Design review: a nanobody against the gamma-butyrobetaine hydroxylase-like N-terminal domain

The target is a gamma-butyrobetaine hydroxylase-like N-terminal domain-containing protein from Pseudomonadota. All structures and binding outcomes here are model predictions, not measurements, and experiments could show something different.

Target sequence: MADQQAAAAAPQSLTVHGASRVLEIAFDDGASFRIPFELLRVYSPSAEVQGHGPGQEVLQTGKRDVQITAIEPVGHYAIKPVFSDGHQSGLFTWPYLYRLGRDQESLWQQYLQRLADAGLDRDAPMPAARSGGAGAGGGCGTH
Starting nanobody, numbered sequentially: DVQLQASGGGSVQAGGSLRLSCVASQNIASLEEIGWYRQVPGSQRERVALIQGFIYQYAGSVEGRFTISRDNAKNSIYLQMNNLKPEDSAVYYCRAAGRNEYWGQGTQVTVSS

Co-folded model of the target and the binder:
Amino acid sequence: MADQQAAAAAPQSLTVHGASRVLEIAFDDGASFRIPFELLRVYSPSAEVQGHGPGQEVLQTGKRDVQITAIEPVGHYAIKPVFSDGHQSGLFTWPYLYRLGRDQESLWQQYLQRLADAGLDRDAPMPAARSGGAGAGGGCGTH
Amino acid sequence: DVQLQASGGGSVQAGGSLRLSCVASQNIASLEEIGWYRQVPGSQRERVALIQGFIYQYAGSVEGRFTISRDNAKNSIYLQMNNLKPEDSAVYYCRAAGRNEYWGQGTQVTVSS
Repeated sequence: MADQQAAAAAPQSLTVHGASRVLEIAFDDGASFRIPFELLRVYSPSAEVQGHGPGQEVLQTGKRDVQITAIEPVGHYAIKPVFSDGHQSGLFTWPYLYRLGRDQESLWQQYLQRLADAGLDRDAPMPAARSGGAGAGGGCGTH
Repeated sequence: DVQLQASGGGSVQAGGSLRLSCVASQNIASLEEIGWYRQVPGSQRERVALIQGFIYQYAGSVEGRFTISRDNAKNSIYLQMNNLKPEDSAVYYCRAAGRNEYWGQGTQVTVSS
């Protein structure tokens, strides 16, 4: 069962707005939210973002212009958005989407605070723990 | 198997509205994807709007102006087009898909400035 407070609500419609980069969700309890693609991406409930346990969350940056290019329905309880940066591993349940919509302002401020604490801006390259700089480009300046 | 008949196109001045209709020959409630596409000569067919279950998607160029809907009781798919622009001029095709894919014959929309 999903989160108890949001578990009674299911979506009546879900609209992908590519120009404004928002996901609009109307729930059967009358609530309606417009959730930025960026918020969805930086709070994706995936191992890539949440890590493999508490305290292992990976701060996401550089996602201002991310698009949702497709949505995969999962059973009758969740969706998996396909983001333009290749991320598609997040399973967004109805209660999770409801929480993101309801709490989006506070979650966005918490995200901005995490950026500030890390000394990064929203458009920064991904943090060093995820850097591919030892590979082709960043750590070696040669061909 | 399933035949789709598109209609409702025509000529309209910029800022005007049109409502496209697409009637299926059989029940289409089981077809997972219902959509409208458009094409101008020399270009690839562009997805304009899609319904996938309760999920709706729109091309950015039509966001806020076009609304896709379906009426399963009438085996019909609609595209309400408001605030039309000359760049919306195209042949519009309805599509319904599941295991198989079905296309309508197209209906011409011409928007004059």

1. Judged against the template, here the starting design, the triple substitution F54H, Y56H, Y58I is predicted to confer diminished binding to the target. All three residues sit in CDR2. F54 packs on target P11, S13, L14 and W94, while H54 only grazes P11 and Q12. H56 keeps S13 but loses T15 and one of two backbone H-bonds, and I58 makes only marginal contacts. Histidine is more polar than phenylalanine or tyrosine, which probably suits this greasy patch less well. The template stays.

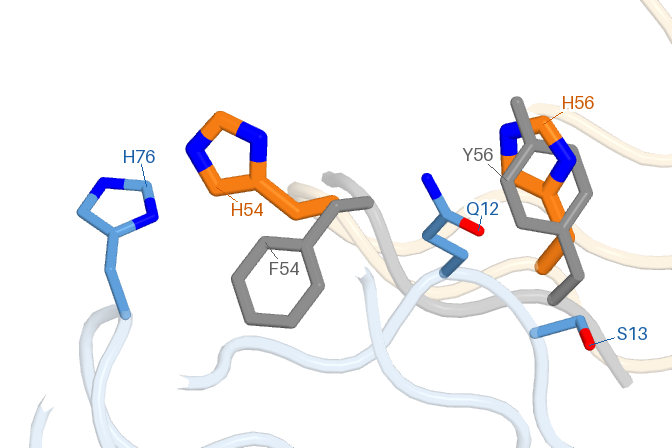
Close-up of F54H and Y56H near target residues Q12, S13 and H76, with the old side chains in gray, the new ones in orange and the target in blue. These views use one predicted model apiece and draw its polar contacts as dashes; only those that persist from model to model count as bonds in the text.

2. Tried F54S, Y56R, Y58H on the same template; binding to the target drops sharply, per model. The mutant has no reliably predicted pose, so its new contacts can't be read. What is at stake is F54's packing on P11, S13, L14 and W94, and the packing of Y56 and Y58 on T15. Serine is small and polar, so it likely cannot fill in for F54, though the three effects are not separated. The template stays.

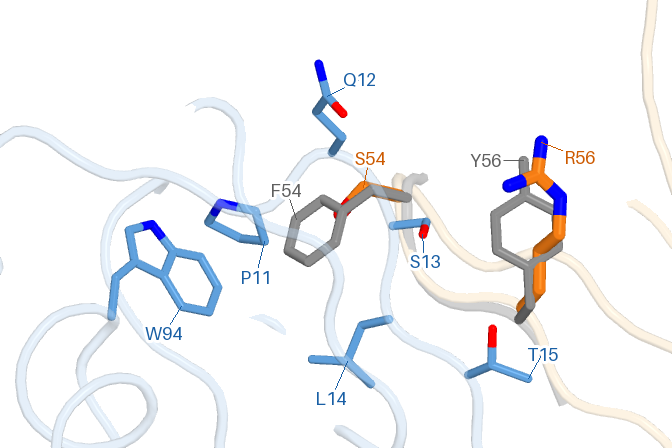
Close-up of F54S and Y56R, laid onto the earlier design's pose, near target residues P11, Q12, S13, L14, T15 and W94.

3. The F54I, Y56F, A97L variant looks like a better binder than the template, by prediction. I54 gives up S13 and W94 but packs on P11, Q12 and L14, and keeps its backbone H-bond with L14. F56 keeps both backbone H-bonds, with L14 and V16, and still packs on T15. L97, in CDR3, has no steady target contact, and neither did A97. Both CDR2 replacements stay hydrophobic, which plausibly suits this patch, but no single substitution can be credited. This mutant becomes the template.

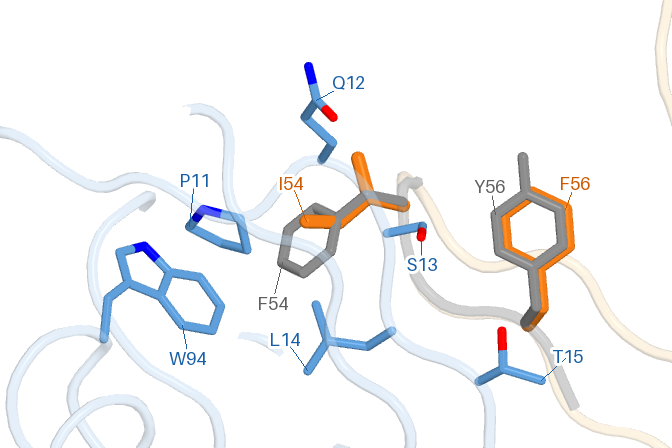
Close-up of F54I and Y56F near target residues P11, Q12, S13, L14, T15 and W94.

4. Q52V, I55W, F56H, Q57N is expected to weaken binding, and by a large margin. In the template, the Q52 side chain H-bonds to the backbone of target I71 and packs on P73, I55 packs on L14 and I71, and Q57 packs on V16. No dependable pose is predicted for the mutant. Valine cannot make Q52's side-chain H-bond, and tryptophan is much bulkier than isoleucine; either could contribute, but four changes came together. The template stays.

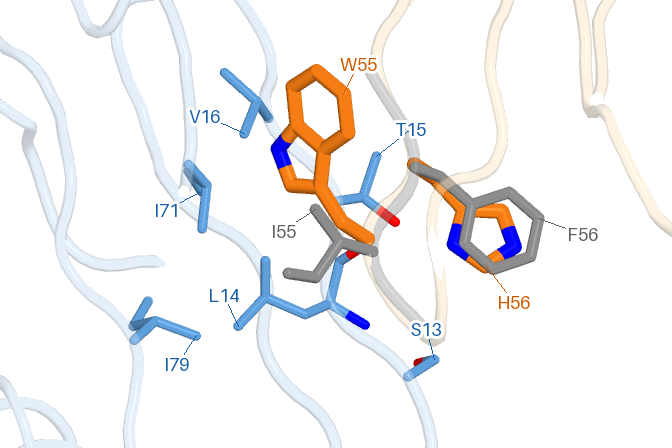
Close-up of I55W and F56H near target residues S13, L14, T15, V16, I71 and I79.

5. The predicted outcome of I55L, F56G, Q57R is a large loss of binding to the target. The template's F56 packs on T15 and pairs through its backbone with L14 and V16; the mutant's placement is too uncertain to show what survives. Glycine has no side chain to pack on T15 and makes the backbone more flexible, a likely weakness in a segment held by backbone H-bonds. I55L and Q57R may also contribute. The template stays.

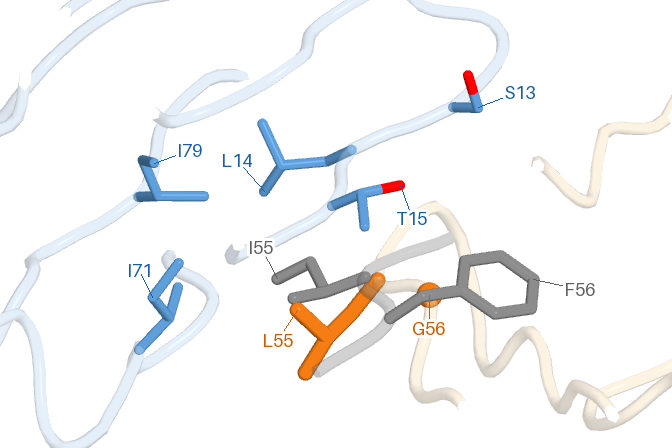
Close-up of I55L and F56G near target residues S13, L14, T15, I71 and I79.

6. Judged against the template, Q52L, F56I, Y58R is predicted to confer much diminished binding to the target. Leucine at 52 cannot H-bond through its side chain to the I71 backbone as Q52 does. Y58 packs on T15, and R58 brings a positive charge in place of an aromatic ring. That swap is a plausible problem, but the predicted pose is unreliable and the three changes are not separated. The template stays.

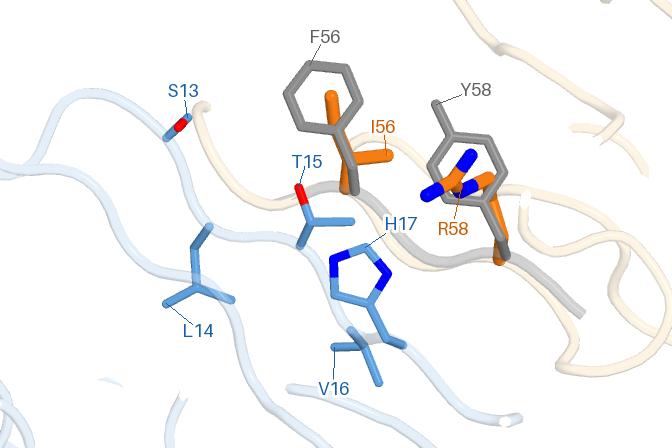
Close-up of F56I and Y58R near target residues S13, L14, T15, V16 and H17.

7. Tried I54V, F56Y, Y58F; binding to the target drops, per model. Much of the interface survives: Y56 regains S13 while keeping T15 and both backbone H-bonds, and F58 still packs on T15. V54 holds Q12 and L14 but no longer packs on P11, perhaps because valine is smaller than isoleucine. Elsewhere, the side chain of framework residue R47 loses its H-bond to the backbone of T69. The template stays.

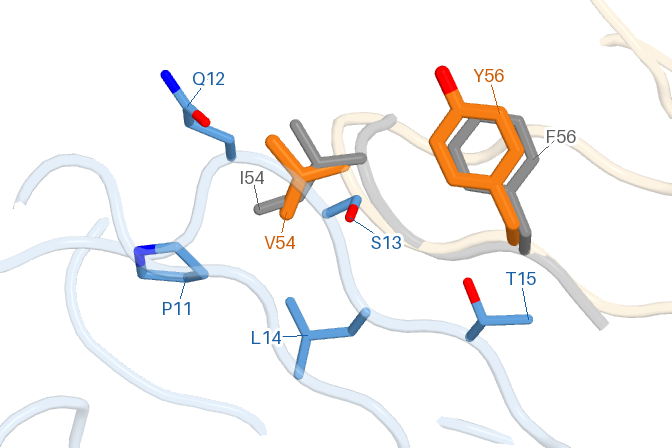
Close-up of I54V and F56Y near target residues P11, Q12, S13, L14 and T15.

8. The I54F, F56Y, Q57M variant looks like a far better binder than the template, by prediction. F54 again packs on P11, S13, L14 and W94, and Y56 matches F56 contact for contact. M57 packs on V16, as Q57 did, and adds T69 and A70. Y58 gains a backbone H-bond with G18. Methionine's greasier side chain plausibly suits these neighbors, though the gain belongs to the set as a whole. This mutant becomes the template.

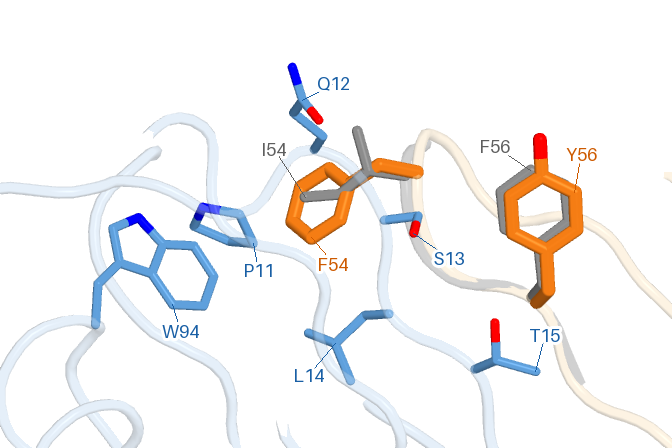
Close-up of I54F and F56Y near target residues P11, Q12, S13, L14, T15 and W94.

9. F54Y, Y56F, Y58W is expected to weaken binding severely. Phenylalanine at 56 already held its contacts in an earlier template, so suspicion falls more on the other two. Y54 adds a polar hydroxyl where F54 packs on P11, S13, L14 and W94, and W58 is bulkier than the tyrosine that packs on T15. With no trustworthy pose, this remains a guess. The template stays.

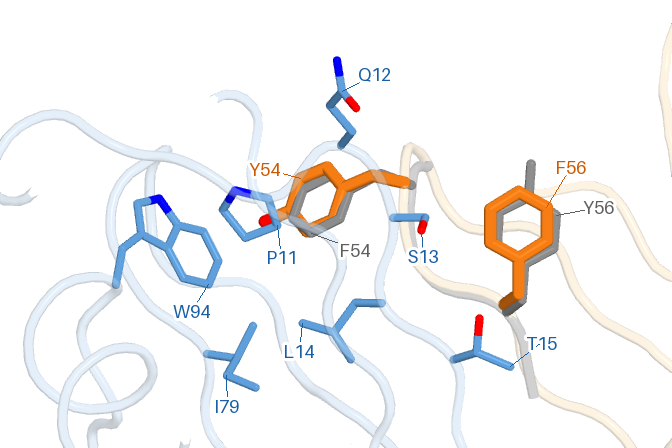
Close-up of F54Y and Y56F near target residues P11, Q12, S13, L14, T15, I79 and W94.

10. The predicted outcome of F54L, I55M, Y56H, Y58N is a large loss of binding to the target. Together these replace the side chains that pack on P11, S13, L14 and W94 (F54), on L14 and I71 (I55), and on T15 (Y56 and Y58). Asparagine at 58 is small and polar, probably a poor stand-in for tyrosine. The pose is not predicted with confidence, and the blame cannot be divided. The template stays.

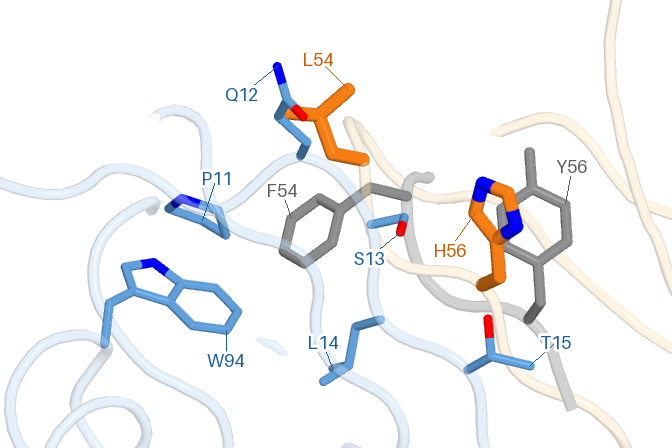
Close-up of F54L and Y56H near target residues P11, Q12, S13, L14, T15 and W94.

11. Judged against the template, I55K, Y56S, Y58H is predicted to confer much diminished binding to the target. I55 packs on two hydrophobic target residues, L14 and I71. Lysine carries a positive charge there, which likely fits badly, while S56 offers little to pack on T15. The model settles on no clear pose, so the separate effects stay hidden. The template stays.

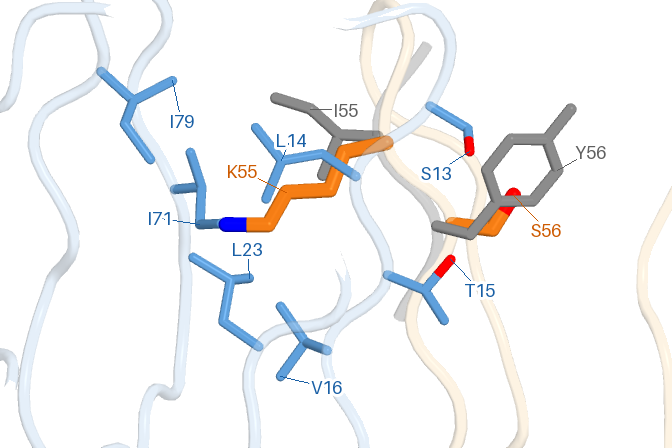
Close-up of I55K and Y56S, laid onto the earlier design's pose, near target residues S13, L14, T15, V16, L23, I71 and I79.

12. Tried F54L, Y56F, Y58V; binding to the target drops, per model. L54 keeps its backbone H-bond with L14 but packs only on P11. F56 holds T15 and both backbone H-bonds, and adds S13. V58 loses the packing on T15 and the backbone H-bonds with V16 and G18, leaving slight contacts. Valine's smaller, non-aromatic side chain may explain the lost packing. The template stays.

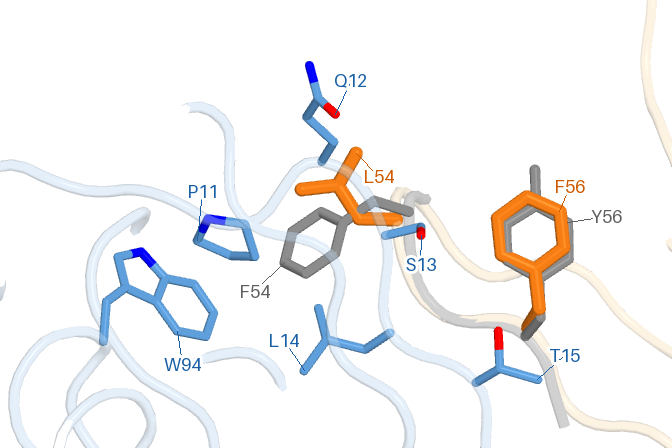
Close-up of F54L and Y56F near target residues P11, Q12, S13, L14, T15 and W94.

13. The Y56M, M57V, Y58H variant looks like a far worse binder than the template, by prediction. M57 packs on V16, T69 and A70; valine is shorter and probably reaches less of that surface. Y56 and Y58, which both pack on T15, also lose their aromatic phenol rings. No firm pose emerges, so these contributions cannot be ranked. The template stays.

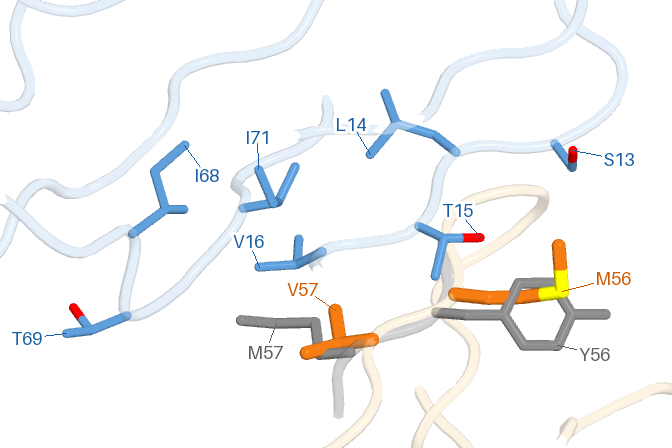
Close-up of Y56M and M57V near target residues S13, L14, T15, V16, I68, T69 and I71.

14. E33Q, Q52I, Y56F is expected to weaken binding. Position 33, in CDR1, has no steady target contact before or after, and F56 keeps all of Y56's contacts. I52 still packs on P73 but loses the side-chain H-bond to the I71 backbone, which isoleucine cannot make. That is the likeliest cause, though M57 also trades T69 for I71. The template stays.

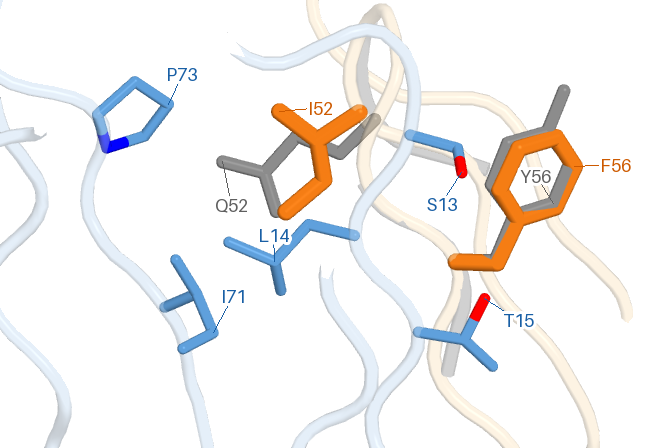
Close-up of Q52I and Y56F near target residues S13, L14, T15, I71 and P73.

15. The predicted outcome of E32K, Q52I, F54N is a loss of binding to the target. K32, in CDR1, touches nothing steadily, like E32. I52 again keeps P73 and loses the H-bond to I71. The N54 side chain gains an H-bond to the backbone of P11 and packs on Q12 and S13, but gives up L14 and W94 packing. Asparagine's polarity likely suits those two residues poorly. Y58 also loses its backbone H-bond with G18. The template stays.

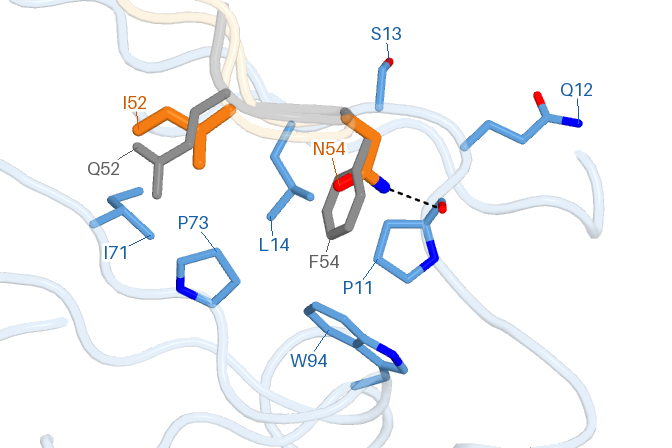
Close-up of Q52I and F54N near target residues P11, Q12, S13, L14, I71, P73 and W94.

16. Judged against the template, F54W, I55L, Y56D, Y58N is predicted to confer much diminished binding to the target. Aspartate puts a negative charge at 56, where an aromatic ring packs on T15, and that is a plausible handicap. W54 is larger than phenylalanine, and N58 is smaller and more polar than tyrosine. The pose is again unreliable and the effects are tangled together. The template stays.

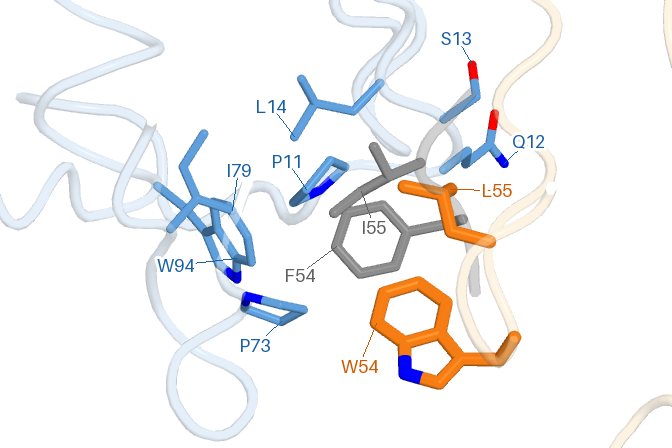
Close-up of F54W and I55L, laid onto the earlier design's pose, near target residues P11, Q12, S13, L14, P73, I79 and W94.

17. Tried Q52R, I55L, Y56F; binding to the target drops sharply, per model. L55 still packs on L14 and I71, and F56 keeps all its contacts. R52, however, only grazes I71, losing both the H-bond there and the packing on P73. Arginine's larger, charged side chain may not fit where glutamine does. M57 also loses T69, and Y58 loses both backbone H-bonds. The template stays.

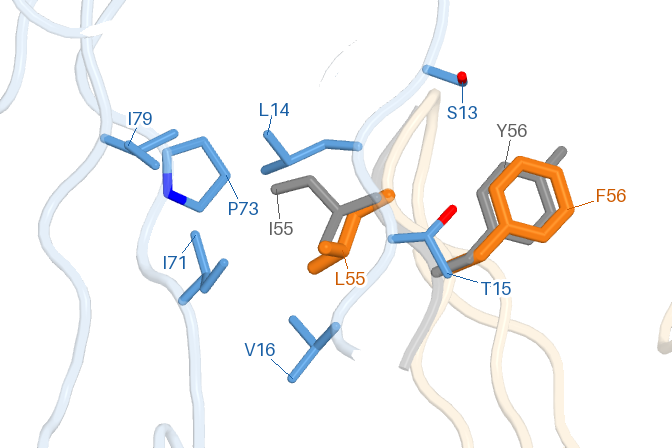
Close-up of I55L and Y56F near target residues S13, L14, T15, V16, I71, P73 and I79.

18. The E32R, G53R, F54I, Y56F variant looks like a better binder than the template, by prediction. I54 trades S13 and W94 for Q12 while keeping P11, L14 and its backbone H-bond; F56 keeps every contact of Y56. R32 has no steady target contact, and R53 only lightly touches H76. These contacts do not explain the gain, and no substitution is isolated. This mutant becomes the template.

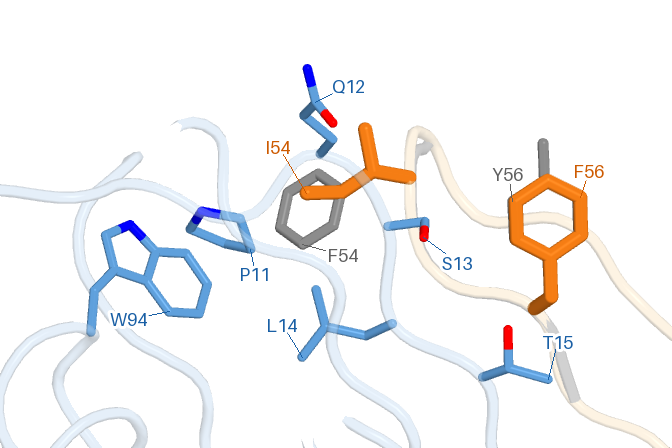
Close-up of F54I and Y56F near target residues P11, Q12, S13, L14, T15 and W94.

The mutant from paragraph 18 is the overall best, predicted to bind far better than the starting design. It carries E32R, G53R, F54I, Y56F, Q57M and A97L.

Final sequence: DVQLQASGGGSVQAGGSLRLSCVASQNIASLREIGWYRQVPGSQRERVALIQRIIFMYAGSVEGRFTISRDNAKNSIYLQMNNLKPEDSAVYYCRALGRNEYWGQGTQVTVSS

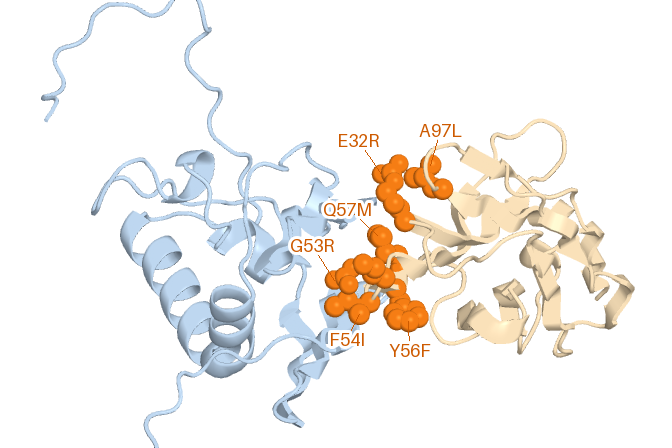
The whole final complex, with the target in pale blue, the binder in pale orange and the side chains that differ from the start as orange spheres.

What the predictions favor is a CDR2 that pairs through its backbone with target L14, V16 and G18 and places mostly hydrophobic side chains along P11 to V16 and T69 to I71. Position 54 wants isoleucine or phenylalanine: each appears in improved mutants, so neither is clearly superior. Histidine, serine, asparagine, valine, leucine, tyrosine and tryptophan there appear only in weaker ones. Position 56 accepts phenylalanine or tyrosine with nearly the same contacts; polar, charged, aliphatic or absent side chains all coincide with losses.

Keep Q52, whose side chain H-bonds to the I71 backbone; valine, leucine, isoleucine and arginine all accompany weaker predictions. Keep I55 and Y58 too, since every mutant that changes either one is predicted to be worse, though always alongside other changes. At 57, methionine reaches more of the target than glutamine and arrives with a large gain, while asparagine, arginine and valine appear only in losing sets. Framework residue E63, never substituted, H-bonds with G18, A19 and S20 in the final model and is worth preserving.

The arginines at 32 and 53 and the leucine at 97 come with gains but have little or no direct contact, so their value is unproven. Testing them one at a time would be informative, as would separating Q57M from its partners.